A phenylalanine, projecting from a helix of 4a-hydroxytetrahydrobiopterin dehydratase, is the landmark of the site where a 94-residue minibinder is modelled to sit.

Target sequence: MFVRFIVLLLVSFNQGFAKTCKLSEAELSQALPHLEAAGWALTETGDAIERIFTFSDSNEAFGFMTRCALKAESINHHPKWSNVYNRVAVTLTTHDVGGLSNLDLNMAVFMVELAG

Starting binder: SMMEEQKKALEAMVRHAEGGELTREEMVEAFSEPMSEESADRQIRNMKEVMREAGGKISEEKFARAMDSIMGDPAKDDPEIQEIYRKMFKVLRQ

Co-folded model of the target and the binder:
Amino acid sequence: MFVRFIVLLLVSFNQGFAKTCKLSEAELSQALPHLEAAGWALTETGDAIERIFTFSDSNEAFGFMTRCALKAESINHHPKWSNVYNRVAVTLTTHDVGGLSNLDLNMAVFMVELAG
Amino acid sequence: SMMEEQKKALEAMVRHAEGGELTREEMVEAFSEPMSEESADRQIRNMKEVMREAGGKISEEKFARAMDSIMGDPAKDDPEIQEIYRKMFKVLRQ
Repeated sequence: MFVRFIVLLLVSFNQGFAKTCKLSEAELSQALPHLEAAGWALTETGDAIERIFTFSDSNEAFGFMTRCALKAESINHHPKWSNVYNRVAVTLTTHDVGGLSNLDLNMAVFMVELAG
Repeated sequence: SMMEEQKKALEAMVRHAEGGELTREEMVEAFSEPMSEESADRQIRNMKEVMREAGGKISEEKFARAMDSIMGDPAKDDPEIQEIYRKMFKVLRQ
């Protein structure tokens, strides 16, 4: 459900050259219930989403981060994160637009698909 | 150290992907838990899928940057680690 809905939303934005597009209030309102159902939380300032991913061991956490780092390079959009053993704390935001963008949603979908 | 253990885990994955067997020492020396052959196989498959989905957008330089973002800045100056990245890239670009 989350992946399918967010993917359809992102497809609606793909109208030309790939660009970073800040989410409108309406787009954020549509996406946010699905993001929250998938474990993401909007920060108090409203300009980022956060989630902690927990894995069975540090090797699984490392594998998750490696795949995410490769994805980040392919779309030129990088998460803020930290790792302690089997936990990866992720923050997604887009500084250039001062909030959440289509690229944050793209990364969020990818991370949810990896973590199960 | 954490970087030393991550380096050994990367070496084990590359060696396994190149057809070598994982040694008991490689499995035991991982930082928090030994890397099993099953874990190495799964991680290699998953990385190959990401590379394939990227459609050639991940160059060798971008691959090294992605790995540096995980391993940290000291890895940029370690020629052994940078050689491991090159070997990983060759294995994964199929």

Nothing here is measured in a lab: the structures are predicted, and each effect is judged from the computed interface.

That phenylalanine is target F62. Along the same helical stretch, the target offers T66, A69 and L70 for packing, together with the charged E60, R67 and E73. At the start, the binder's first helix reaches F62, its second crosses from N59 to L70, and its third runs from E73 back to F62. Substitutions are always in the binder, and each variant is built on the running best, initially the starting design.

Q43K+R65F replaces a glutamine that hydrogen-bonds to the backbone of target N59 and an arginine that forms a salt bridge with target E73. The short version: binding is likely worse. The variant has no reliable pose, so its contacts are unknown. Phenylalanine cannot keep the salt bridge, but the two substitutions are not tested apart.

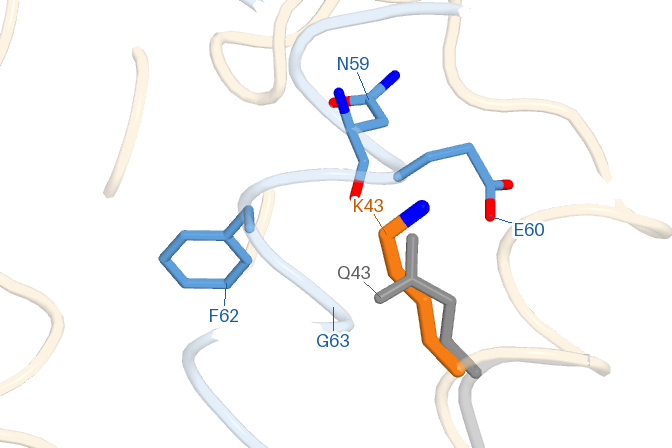
Q43K near target N59, E60, F62 and G63, overlaid on the earlier design's pose, with the old side chain gray, the new one orange and target residues blue. In every panel, a dashed line is a polar contact in that particular model; some don't hold up in repeat predictions, and the text doesn't count them.

Q6L changes a first-helix glutamine that only grazes target F62. This substitution weakens predicted binding, and the model cannot place the binder with confidence. Leucine might seem a natural partner for an aromatic ring, but the position may need the polar tip that leucine lacks.

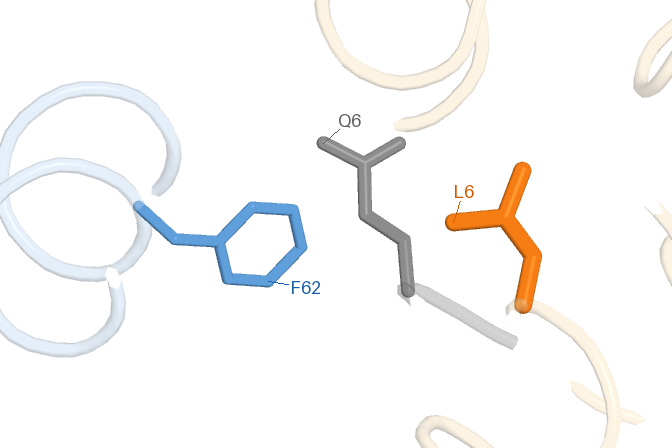
Q6L beside target F62, overlaid on the earlier design's pose.

Q43N shortens, by one carbon, the second-helix side chain bonded to the backbone of target N59. Computed against the running best, the outcome is positive for binding, and Q43N is carried forward. N43 only brushes target N59 and G63, but the first helix engages: binder Q6 hydrogen-bonds to target N83, and binder A9 and M13 settle against target F62. The shorter side chain probably lets the binder seat differently, trading a local bond for contacts elsewhere.

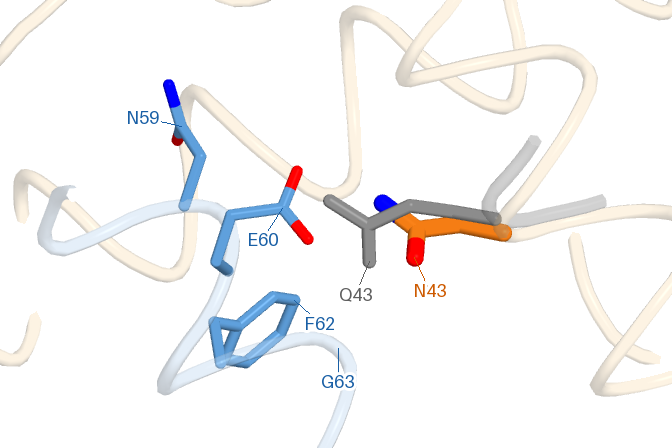
Q43N with target N59, E60, F62 and G63.

K62D reverses the charge of a third-helix lysine in slight contact with target E73. Against the running best, this variant loses heavily on predicted affinity. No dependable pose emerges. Repulsion between the new aspartate and the target's glutamate is a plausible cause, as is losing lysine's long reach.

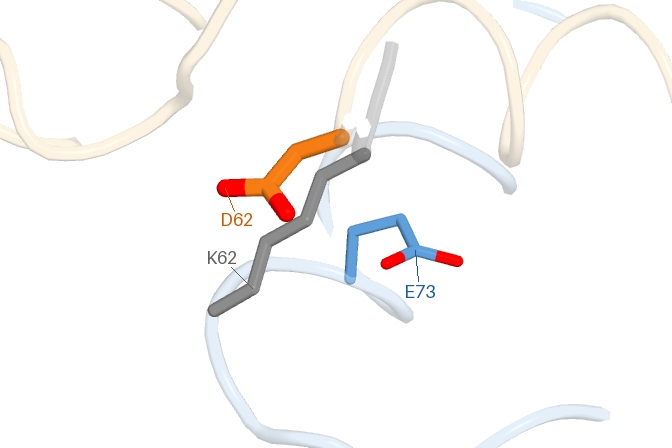
K62D beside target E73.

E5Q neutralizes a first-helix glutamate that has no steady contact with the target. In short, binding is likely much worse. Q5 finds no lasting partner either, and binder M13 comes away from target F62. The first helix may have shifted, though the contacts hardly account for so large a drop.

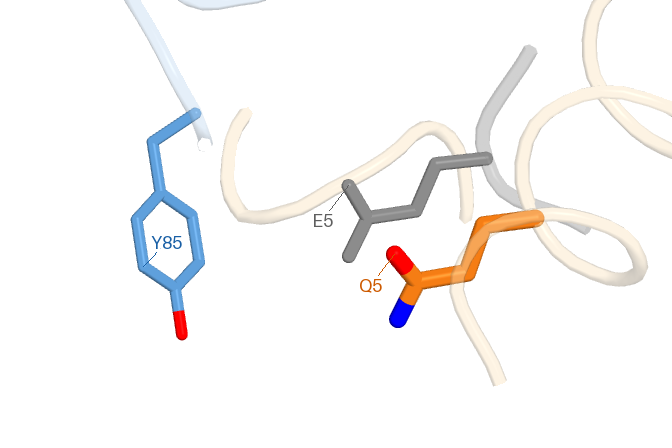
E5Q near target Y85.

E26D shortens an acidic loop residue that also lacks a stable target contact. The substitution greatly weakens modelled binding and leaves the pose uncertain. The interface contacts offer no explanation.

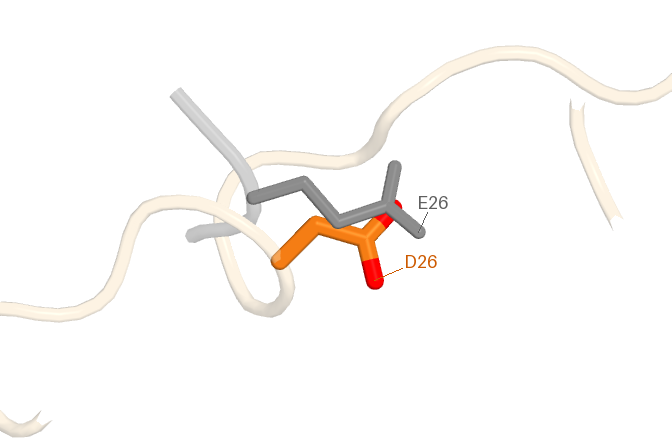
E26D, with no target residue close enough to be drawn.

E5R+R42Q+S69N+I70R alters all three interface helices. Binder E5 makes no steady contact, R42 pairs with target E60, and S69 has a backbone hydrogen bond to target W81. Binder I70 rests against target F62, M65, T66, A69 and W81. The computed outcome is strongly negative for binding, with no trustworthy pose. Forcing a charged arginine into the largely nonpolar surroundings of I70 is a likely problem, although no substitution here is isolated.

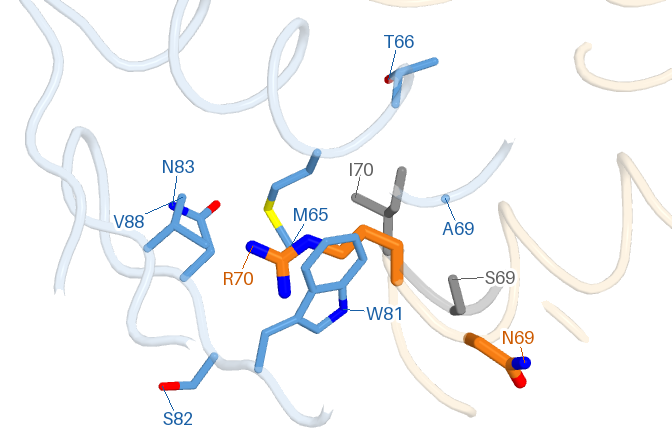
I70R and S69N near target M65, T66, A69 and W81, overlaid on the earlier design's pose.

Q6K replaces a glutamine that by now lies against target F62 and hydrogen-bonds to target N83. This variant wins on predicted affinity and becomes the running best. K6 keeps both interactions, while binder M13 and M67 ease off target F62 and binder S39 loses a hydrogen bond to target E60. The contacts alone do not explain the gain, but lysine seems well suited: its carbon chain can lie along the ring while its amine donates a hydrogen bond, which leucine cannot do.

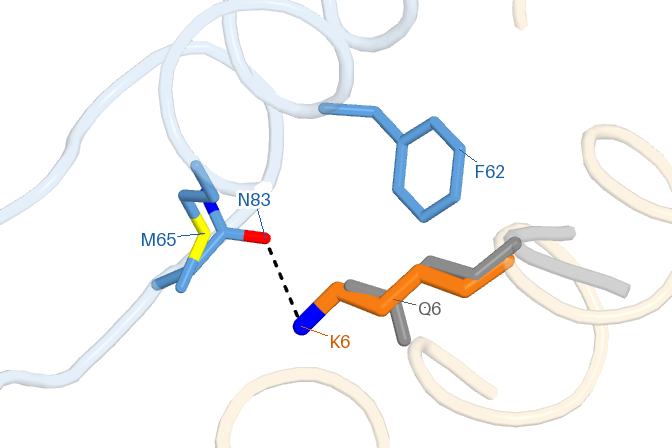
Q6K with target F62, M65 and N83.

K6V+I58Q+S69H+I70V changes that lysine, a loop isoleucine resting on target L70 and S74, the serine bonded to target W81, and the isoleucine on target F62, M65, T66 and A69. The short version: likely much worse binding. The binder's placement is unresolved. V6 cannot hydrogen-bond through its side chain and Q58 makes a nonpolar contact polar, so either could contribute.

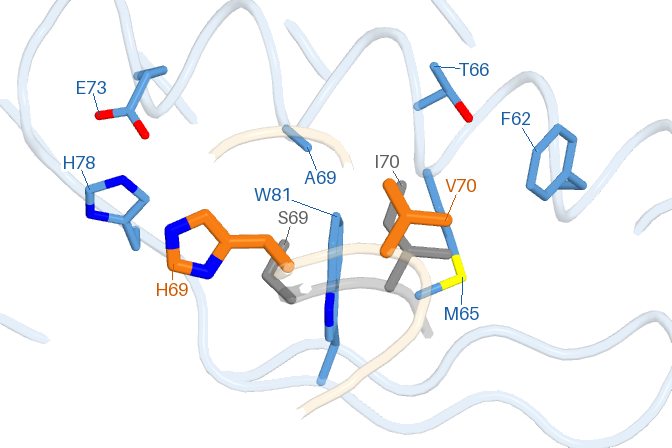
I70V and S69H with target F62, M65, T66, A69 and W81.

N46W puts the largest side chain in place of a second-helix asparagine lying against target R67. It sharply weakens predicted binding. W46 still packs against R67, so the contact itself survives. Tryptophan often stacks well with arginine, but here its bulk may keep the helix from sitting close.

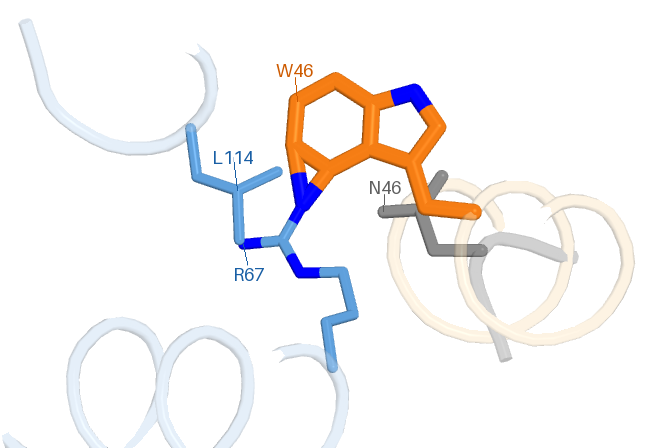
N46W with target R67 and L114.

L10I+M47K+R65A+I70V changes the leucine on target F62, the methionine on target T66 and L70, the arginine paired with target E73, and the isoleucine on target F62, M65, T66 and A69. Computed against the running best, the result is strongly negative for binding, and no firm pose is found. A charge at position 47, facing the target's leucine, is a reasonable suspect, though the other substitutions may share the cost.

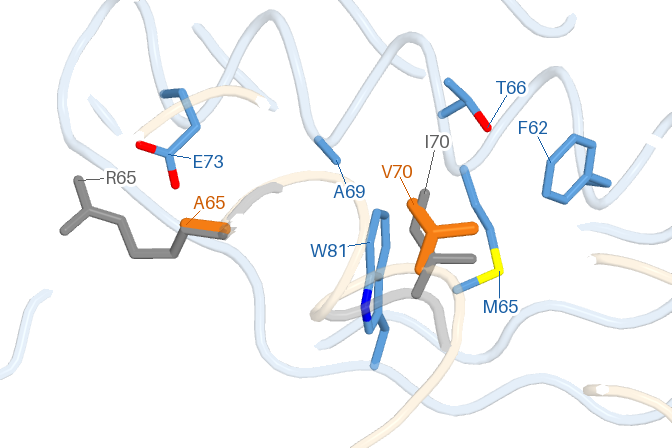
I70V and R65A with target F62, M65, T66, A69 and E73.

In A9N+S39D+K57R+I58V, the outgoing A9 packs against target F62, S39 and K57 skim target E60 and S74 respectively, and I58 rests on target L70 and S74. The variant loses on predicted affinity. N9 has no steady contact, D39 brings a negative charge close to E60, R57 grazes E73 and S74, and V58 sits on E73 and S74 without reaching L70. Lost nonpolar packing and added repulsion probably combine.

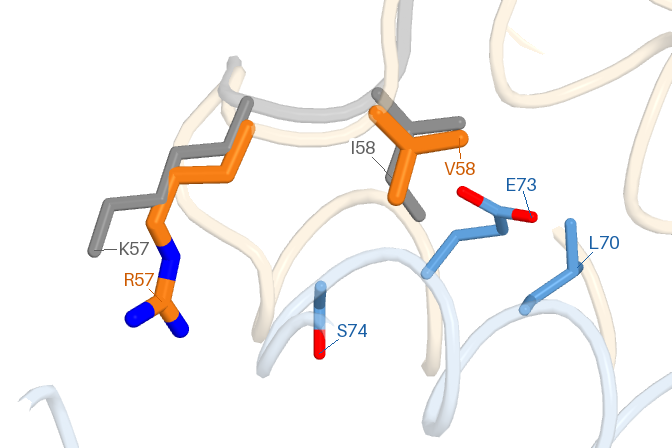
I58V and K57R with target L70, E73 and S74.

K62H puts a ring in place of the lysine, which in the running best packs against target E73. In brief, binding is likely far worse. H62 scarcely reaches E73, and binder M13 returning to target F62 does not compensate. Together with K62D, this suggests that the position needs a long, positive side chain, whereas histidine is shorter and mostly neutral.

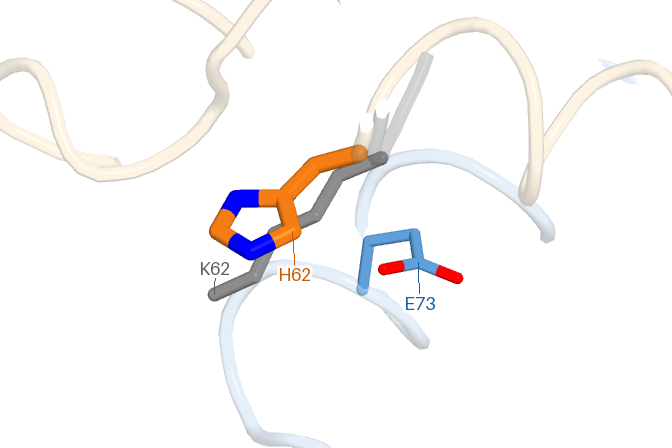
K62H beside target E73.

In M2V+M13I+N46Y+M47S, the outgoing M2 lies across target N83, V84 and Y85, M13 brushes target F62, N46 meets target R67, and M47 covers target T66 and L70. The set greatly weakens computed binding. I13 packs against F62 and Y46 against R67, but V2 loses its hold, S47 only skims T66, R67 and L70, and binder M67 leaves T66. Shortening two methionines likely strips away useful packing, and tyrosine may crowd position 46 as tryptophan seems to.

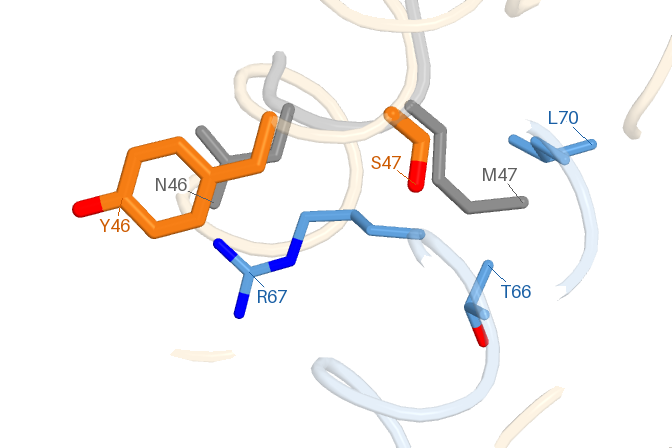
M47S and N46Y with target T66, R67 and L70.

E5M+R42E+N46G+I70V replaces the glutamate with no steady partner, the arginine paired with target E60, the asparagine on target R67, and the isoleucine on target F62, M65, T66 and A69. The computed outcome is positive for binding, and all four substitutions are carried forward. M5 packs against target Y85, E42 forms a salt bridge with R67, G46 barely meets R67, and V70 keeps its contacts except A69. Binder M13 also regains target F62, and binder V50 reaches target F110. New nonpolar contact and extra room at position 46 may both help, but no single substitution can take the credit.

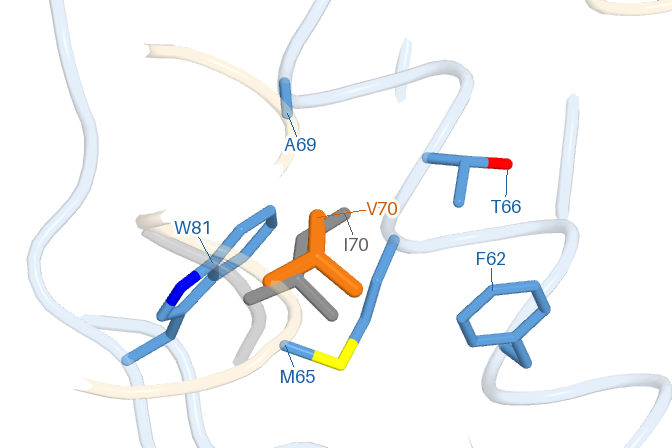
I70V with target F62, M65, T66, A69 and W81.

H16Y+A30G changes a first-helix histidine and a loop alanine, neither in steady contact with the target. Against the running best, the variant wins on predicted affinity and takes its place. Neither new residue holds a target contact, but binder M67 now packs against target L70. The effect is presumably indirect, perhaps through the binder's own shape.

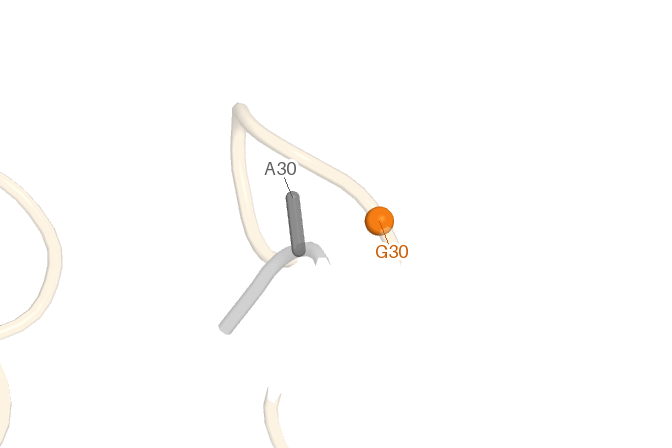
A30G, with no target residue near enough to be drawn.

R65Q removes the charge from the arginine that forms a salt bridge with target E73. The short version: likely no change in binding, so R65 stays. Q65 only grazes E73, and binder A66 now packs against it. Binder S32 loses its hydrogen bond to target S58, and binder M67 leaves target L70. The salt bridge appears dispensable, at least with glutamine in its place.

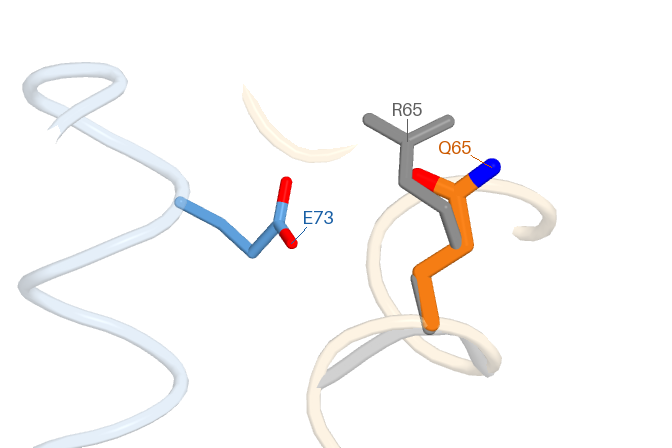
R65Q beside target E73.

V70I restores the original isoleucine where valine touches target F62, M65 and T66. It leaves predicted binding about as it is, and V70 stays. I70 extends the contact to target A69 with no evident benefit. Either branched nonpolar residue seems to fit, so I70V is unlikely to have driven the earlier gain or losses that included it.

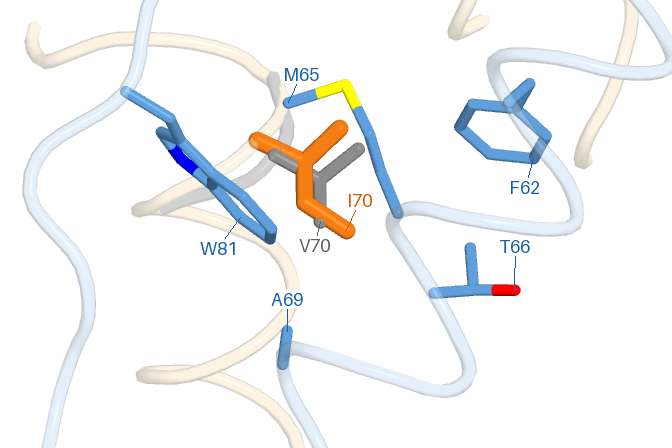
V70I with target F62, M65, T66, A69 and W81.

K6A trims the lysine that lies against target F62 and hydrogen-bonds to target N83. Computed against the running best, the outcome is negative for binding, so K6 stays. A6 makes no steady contact, and binder M2 releases target N83, V84 and Y85. New contacts, from binder F31 to target F62 and from binder E33 to target D57 and the S58 backbone, do not make up the difference. K6 probably helps hold the start of the first helix against the target.

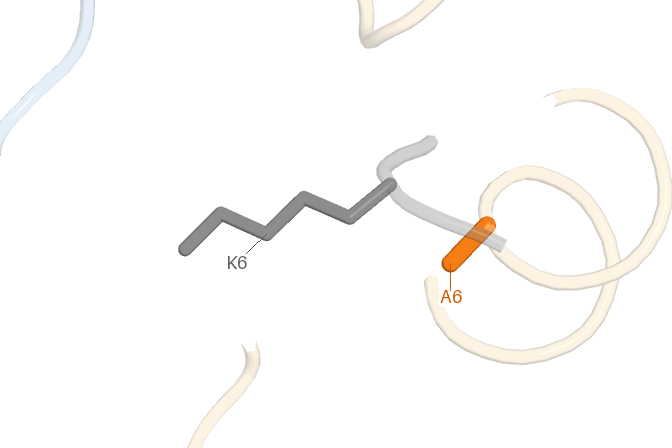
K6A, with the old binder overlaid on the new pose and no target residue close enough to be drawn.

The overall best design carries E5M+Q6K+H16Y+A30G+R42E+Q43N+N46G+I70V. Its predicted binding is far better than that of the start, and its interface is modelled with confidence.

Final binder: SMMEMKKKALEAMVRYAEGGELTREEMVEGFSEPMSEESADENIRGMKEVMREAGGKISEEKFARAMDSVMGDPAKDDPEIQEIYRKMFKVLRQ

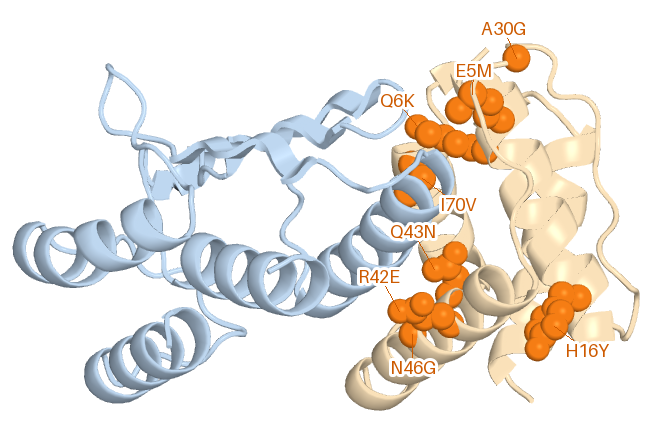
The whole final complex, with the target pale blue, the binder pale orange and side chains that differ from the start shown as orange spheres.

The predictions favor a binder that surrounds target F62 with nonpolar side chains, here A9, L10, M13 and either valine or isoleucine at 70. Position 6 does best with a long side chain ending in a hydrogen-bond donor, able to span target F62 and N83. Lysine leads glutamine there, while leucine and alanine fare worse. Next door, binder M2, M5 and F31 cover target Y85. A second nonpolar patch centres on target L70, met by binder M47, V50, M51, I58, F63, A66 and M67. Variants that shorten or add polarity to M47 or I58 all lose in the predictions, though always alongside other substitutions.

Around target R67, the models favor compact residues: asparagine at 43, which hydrogen-bonds to R67 in the final design, and a small residue at 46. The value of binder E42 is less clear, since it ends up near the like-charged target E60. Facing target E73, lysine is preferred at 62, while 65 accepts arginine or glutamine. The predictions argue against large aromatics at 46, aspartate or histidine at 62, and probably charges within the nonpolar patches. Positions without steady target contact also deserve care, because even substitutions as mild as E5Q and E26D bring large predicted losses in binding.